Biochemist: The target is a CheW-like domain-containing protein from Actinoplanes: MPEVESVMAALVFRAGPLLCALRLDEVVETMRPLETQPLAGTPPFVLGICVMRGVPTPVIDVSRLLRGDQGEPERYVAVRTERGAVALATGEIIGIRNVDTSATGGHPALLGGRSSRLVAGVGTIGAEPLLLLQSMRAVPDEVWEAAAAAVTS

The starting minibinder has 79 residues: SLPTLIALLARFIKIKSLDLEEKKKELKEAVKELFKEMELVFADEYVENLDDYDEEEIDEMVEEFKNFTKVAVEKEANQ

Computed backbone of the complex, before any changes:
Amino acid sequence: MPEVESVMAALVFRAGPLLCALRLDEVVETMRPLETQPLAGTPPFVLGICVMRGVPTPVIDVSRLLRGDQGEPERYVAVRTERGAVALATGEIIGIRNVDTSATGGHPALLGGRSSRLVAGVGTIGAEPLLLLQSMRAVPDEVWEAAAAAVTS
Amino acid sequence: SLPTLIALLARFIKIKSLDLEEKKKELKEAVKELFKEMELVFADEYVENLDDYDEEEIDEMVEEFKNFTKVAVEKEANQ
């Protein structure tokens, strides 16, 4: 049998002109943007803290992180990480698709080393190129600390 | 631009035949240029250190970036 791991189930969405994918097993849910309280002194791609199901949650704007683009988010995508949930502010949600990583089939998380803060690698879906994302390293430590402080206060 | 993407595709194809150390160096530079073409702010940071990867992983990266670029060329050519 040929290798079947070159395709993975992913949530596909836009971040500006870019097509992006997250492994479906990292995604908790999608939702409309929530009220988000800005944090002073954080990078522009950190929109701040929202309250998601009663839990203060960091919000990261994907197109700002990737390209420095300005604009209003269209959706929030809740993802799980080792340190807790993060909301990714994205453009249009395209849907759940199988994503072709034809050369590797299963190791996008190892690509890019230290540079894999959000981007794990590249792939394709049909006739379109896309960026493979992972959710965990985009949030600066001080943002996690602010979210934790809001829980205990 | 389409001409830049076509040049990058040719570059990734040529990288596949290089020895490991040249392959790493050329992959790093080609990906930097690709990400600059896409206007990504982290282009230099993304591929800063390839020493953690073995030859099989590097070959897989080269193939992934070649395929990504080929599809980008085809998409741009059809617009």

Where do they meet?

Structural biologist: The binder's loop around positions 39–42 lies against the target's helical L66 and R67, and its fourth helix covers target strand residues including V122 and P129–L131. All structures and binding effects here are computed, not measured.

Biochemist: Binder E39 forms a salt bridge with target R67, V41 rests on L66 and R67, and E45 grazes R114 and S115. Could E39K, V41A and E45M tighten the hold?

Structural biologist: No, the predicted hold is looser. M45 reaches R117, but K39 forfeits the salt bridge and A41 keeps only a backbone hydrogen bond to L66. Those losses probably outweigh the gain.

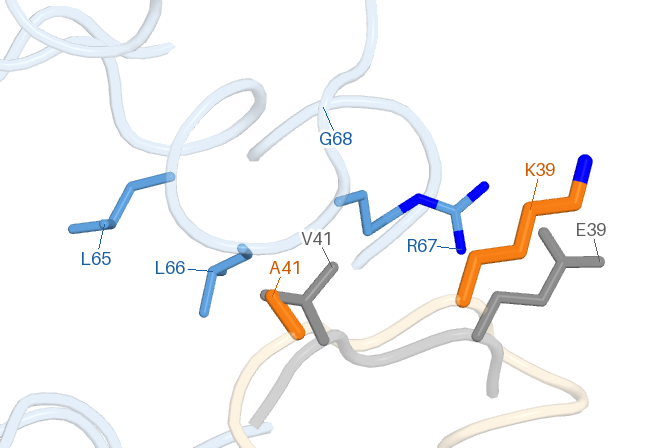
V41A and E39K near target L66 and R67, with old side chains gray, new ones orange and target residues blue. The close-ups each come from a single predicted structure, whose polar contacts are dashed; the discussion ignores those that don't recur across predictions.

Biochemist: Do V47A, V71Q and K75R improve binding? V47 has no steady partner, V71 touches target T124 and A127–P129, and K75 pairs with E128 near R14.

Structural biologist: No, the model shows a regression. R75 keeps the same charged neighbours, while Q71 loses E128. Polar glutamine may fit that spot poorly.

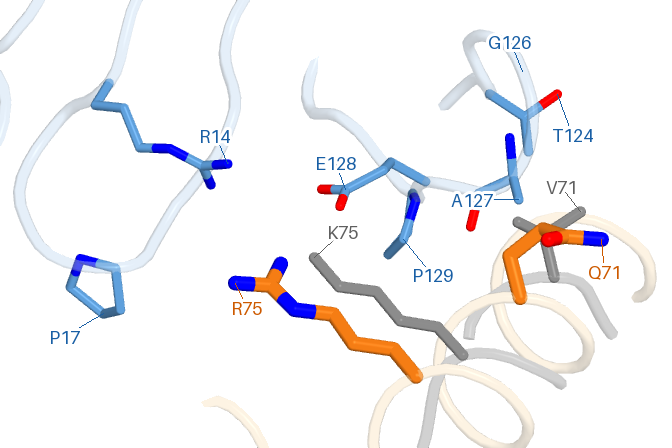
V71Q and K75R near target R14, E128 and P129.

Biochemist: V41L and V71A revisit those two valines, alongside N49G at a position with no steady contact. Is affinity gained or lost?

Structural biologist: Predicted affinity rises, making this the parent sequence. L41 retains valine's contacts, A71 touches just E128 and P129, G49 brushes S115, and binder K75 hydrogen-bonds to P17's backbone. Leucine may fill its space better, though no mutation is isolated.

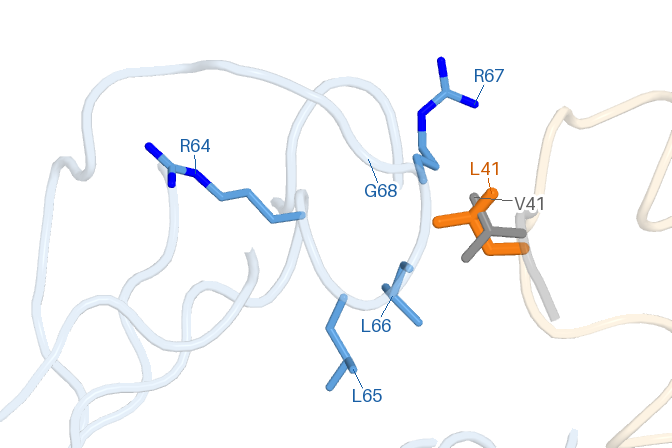
V41L beside target L66 and R67.

Biochemist: Would you keep E39V, L40E and Y46K? E39 pairs with target R67, L40 contacts R67 and L131, and Y46 covers V119 and G121.

Structural biologist: Drop them; predicted binding suffers badly, with no reliable placement of the binder. Removing a salt bridge while charging two packing residues is a plausible cause.

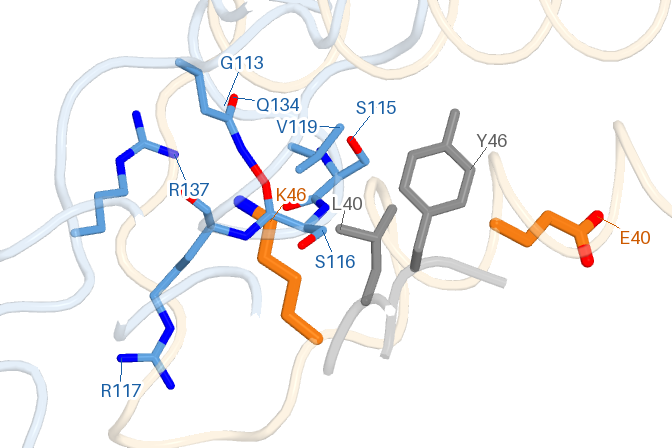
Y46K and L40E overlaid on the parent's pose, with target R117 and V119.

Biochemist: E64 contacts target S102 and A103 near D100, N67 skims T124, and F68 sits on V122 and P129–L131. Do E64R, N67T and F68Y outperform the parent sequence?

Structural biologist: They underperform in the prediction, although R64 gains a salt bridge to D100 and T67 still skims T124. Y68 keeps the ring's contacts, but its hydroxyl may be unwelcome on that hydrophobic patch.

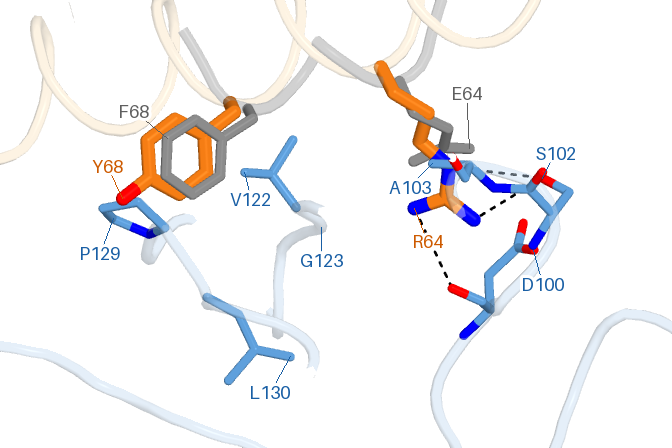
F68Y and E64R near target D100, V122 and P129.

Biochemist: Would E45Y, D52N and E60Q cost any grip? The originals only brush the target, at S116/R117, R114 and S102/A103 respectively.

Structural biologist: Yes, the modelled grip loosens greatly. Y45 packs against R117, but the binder shifts, separating F35 from target V122, L40 from L131 and L41 from L66. Losing three negative charges might contribute.

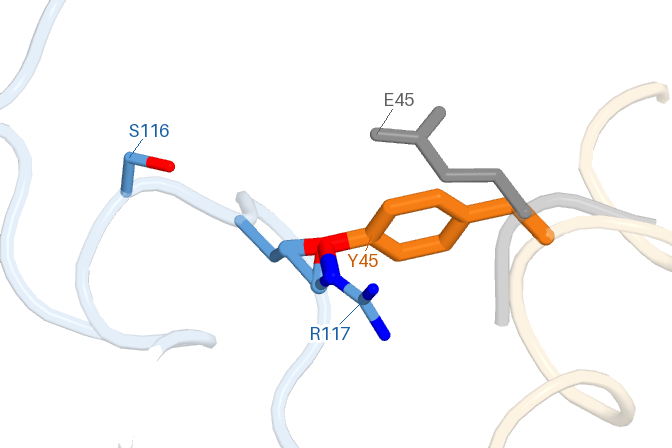
E45Y beside target S116 and R117.

Biochemist: Could Y53D, E64F and A71M give a tighter hold? Y53 lies on target L110 and R114, E64 on S102 and A103, and A71 on E128 and P129.

Structural biologist: No, a far looser one is predicted, without a dependable pose. Lost aromatic packing at 53 or crowding at 64 and 71 could be responsible.

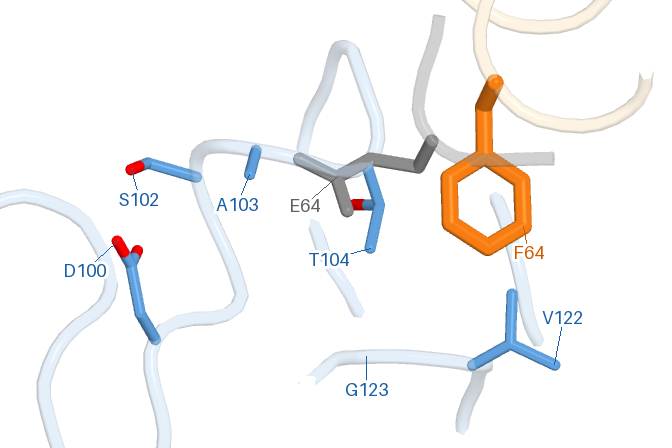
E64F near target A103, T104 and V122.

Biochemist: F42 contacts target L66 and V119, E60 grazes S102 and A103, and F65 touches V122. Are F42L, E60K and F65H an improvement?

Structural biologist: Yes, a predicted improvement, and the new parent sequence. L42 moves to L118, K60 meets A103 and H65 retains V122. Binder L40 gains L18 and E45 gains R117, while F35 leaves V122. The smaller leucine perhaps lets the loop settle.

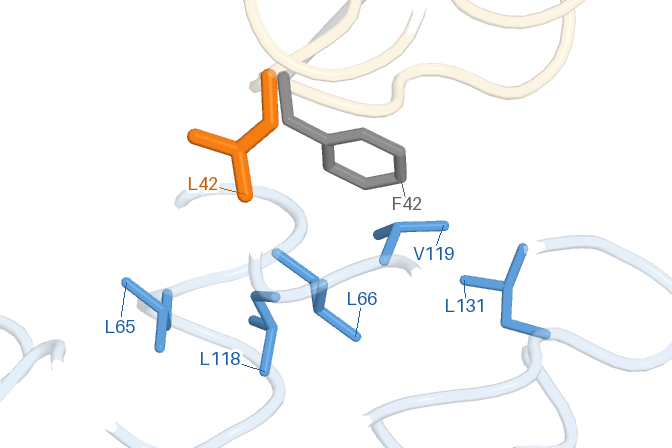
F42L among target L66, L118 and V119.

Biochemist: What do L40F, L41E and E64D do to affinity? L40 touches target L18, R67 and L131, L41 touches L66 and R67, and E64 now hydrogen-bonds to T104's backbone.

Structural biologist: Computed affinity falls. F40 and E41 keep the same partners, but the shorter D64 loses T104. A charge against L66 may also be costly.

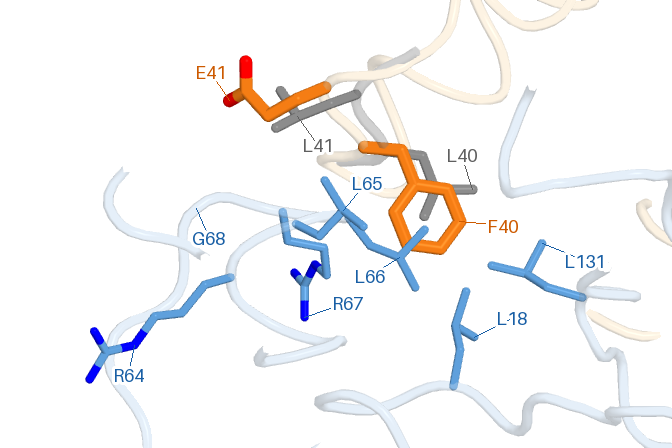
L41E and L40F near target L18, L66, R67 and L131.

Biochemist: Keep or drop E39K, Y53M and F68L? E39 pairs with target R67, Y53 now hydrogen-bonds to R117, and F68 covers V122 and P129–L131.

Structural biologist: Drop them; expected binding is much weaker and the pose uncertain. Lysine could repel R67, methionine lacks tyrosine's hydroxyl, and leucine offers less surface.

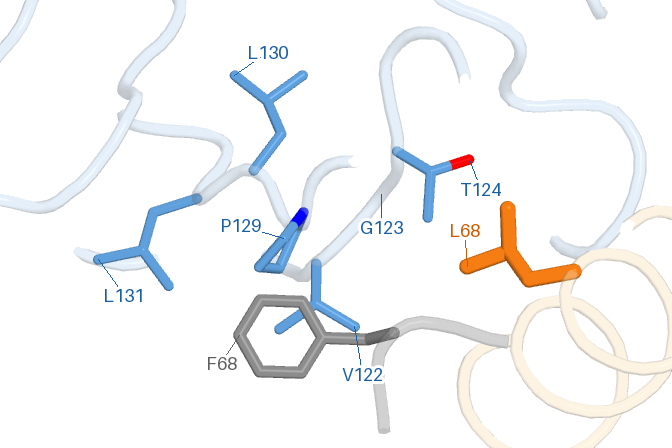
F68L overlaid on the parent's pose, by target V122 and P129–L131.

Biochemist: F35A changes a residue grazing target V119, while E39Y and F68W replace that same salt bridge and ring. Does this beat the parent sequence?

Structural biologist: It falls far short in the model, with no convincing arrangement. The salt bridge cannot form, tryptophan may be oversized, and alanine could weaken the binder's core.

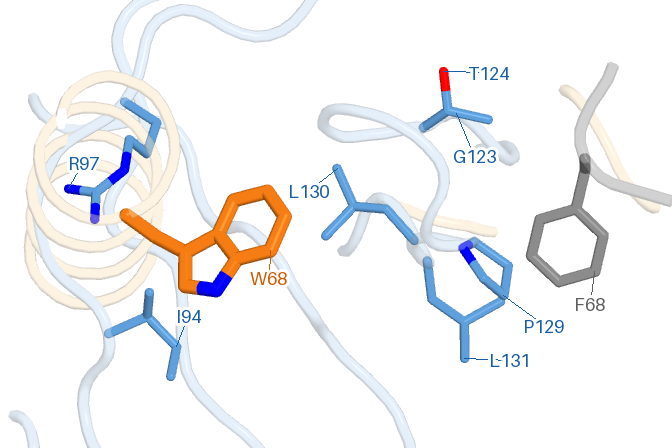
F68W overlaid on the parent's pose, by target T124 and P129–L131.

Biochemist: Would E39N, L40K and A72V lose grip? E39 holds target R67, L40 lies among L18, R67 and L131, and A72 just reaches P129.

Structural biologist: Yes, the predicted grip weakens sharply, and no clear pose emerges. Lysine between leucines and beside an arginine seems unfavorable, especially without the neighbouring acid.

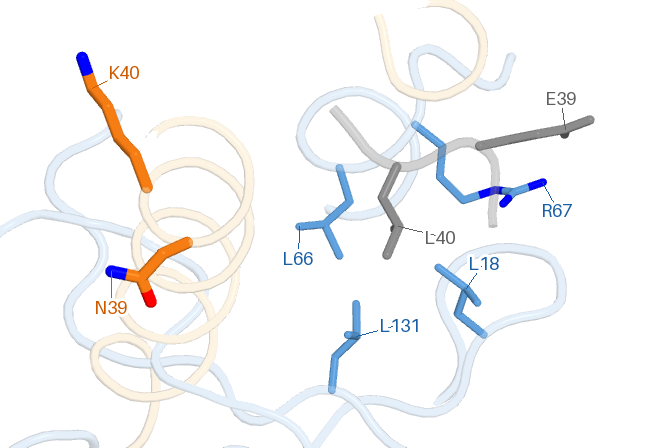
E39N and L40K overlaid on the parent's pose, by target L18, R67 and L131.

Biochemist: E64 bonds to target T104, while A72 and E74 skim P129 and A127. Could E64L, A72S and E74K tighten the hold?

Structural biologist: No, the modelled hold stays similar, so the parent sequence stands. L64 rests on A103, S72 skims P129, and K74 has no steady partner. A new hydrogen bond from binder E45 to L118's backbone may offset losing T104.

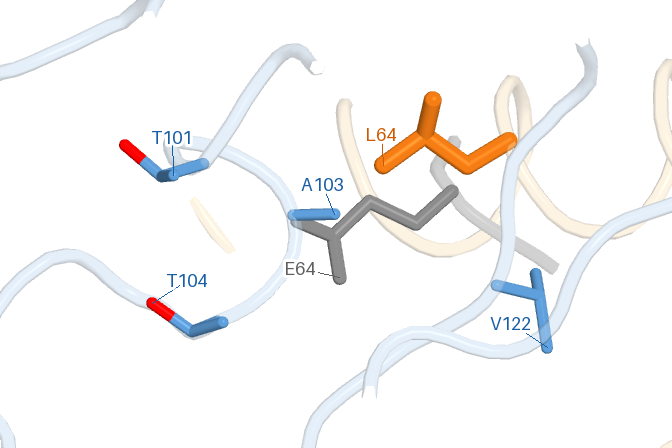
E64L near target A103, T104 and V122.

Biochemist: Do L40K, K60I and A72E improve binding? L40 occupies that leucine patch, K60 touches target A103, and A72 grazes P129.

Structural biologist: No, a large regression is predicted, with no trustworthy pose. E39 survives here, which strengthens the suspicion against a charge at 40, without isolating it.

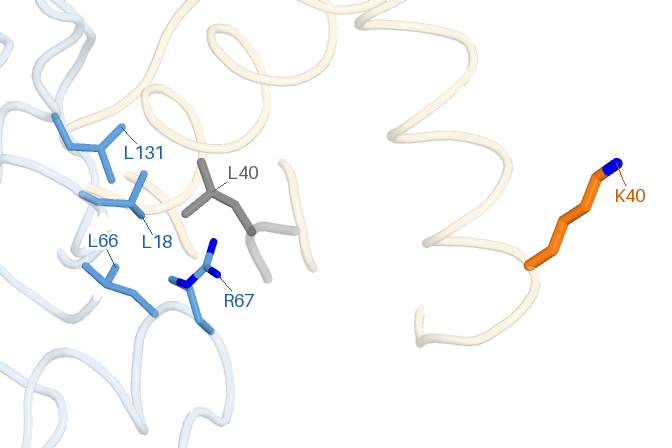
L40K overlaid on the parent's pose, by target L18, L66, R67 and L131.

Biochemist: E39 pairs with target R67, L42 contacts L118, and A71 meets E128 and P129. Do E39V, L42Q and A71S gain or lose affinity?

Structural biologist: They lose much predicted affinity, and the placement is unreliable. The likely cause is a missing salt bridge combined with two nonpolar contacts turning polar.

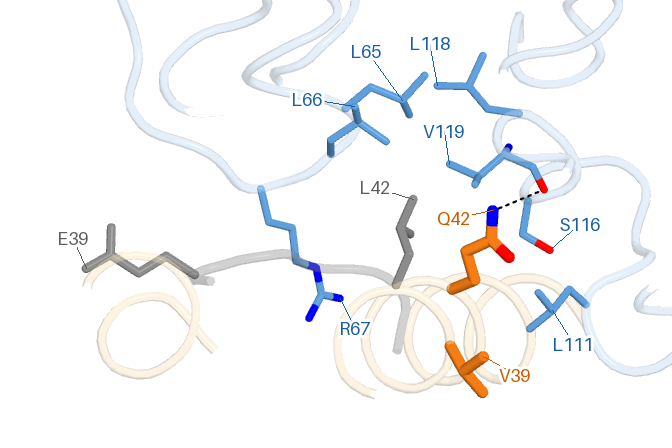
L42Q and E39V near target R67, L118 and V119.

Biochemist: Would you keep E57Q, E64S and E74K? E57 has no steady partner, E64 bonds to target T104, and E74 skims A127.

Structural biologist: Keep them; predicted binding improves, giving a new parent sequence. Q57 reaches G105, S64 nestles against A103 and V122, and binder E45 bonds to L118's backbone. That bond and K74 also appear in the neutral design, so Q57 or S64 more likely explains the gain.

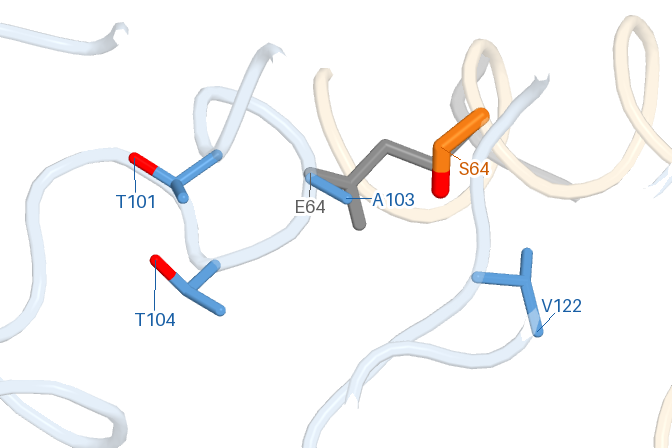
E64S near target A103, T104 and V122.

Biochemist: Which design is best overall?

Structural biologist: That one, with a confident interface and far better predicted binding than the start. It carries V41L, F42L, N49G, E57Q, E60K, E64S, F65H, V71A and E74K.

Its sequence is: SLPTLIALLARFIKIKSLDLEEKKKELKEAVKELFKEMELLLADEYVEGLDDYDEEQIDKMVESHKNFTKAAVKKEANQ

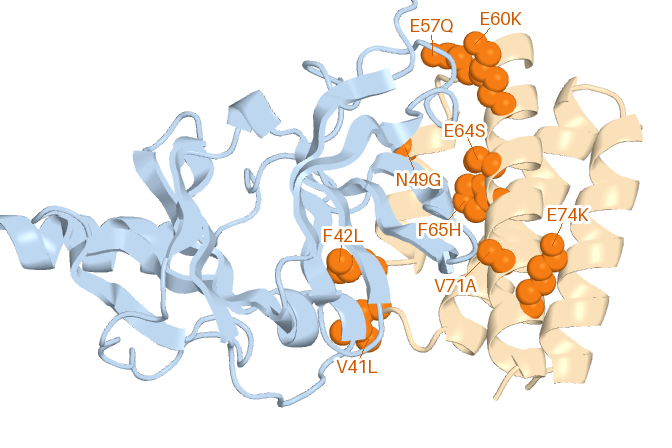
The final complex, with the target pale blue, the binder pale orange and mutated side chains as orange spheres.

Biochemist: What does this target want from a binder?

Structural biologist: The predictions favor an acid at binder position 39 for target R67, followed by three leucines: L40 against L18 and L131, L41 against L66 with a backbone hydrogen bond, and L42 against L118. They favor phenylalanine at 68 over V122 and P129–L131, with small residues nearby, serine at 64 and alanine at 71. E45, Y46 and Y53 support the interface along target R117–G121.

Designs fare worse whenever they replace E39 or F68, charge positions 40 or 41, or make 71 bulky or polar. Because mutations always come in groups, each preference remains an inference.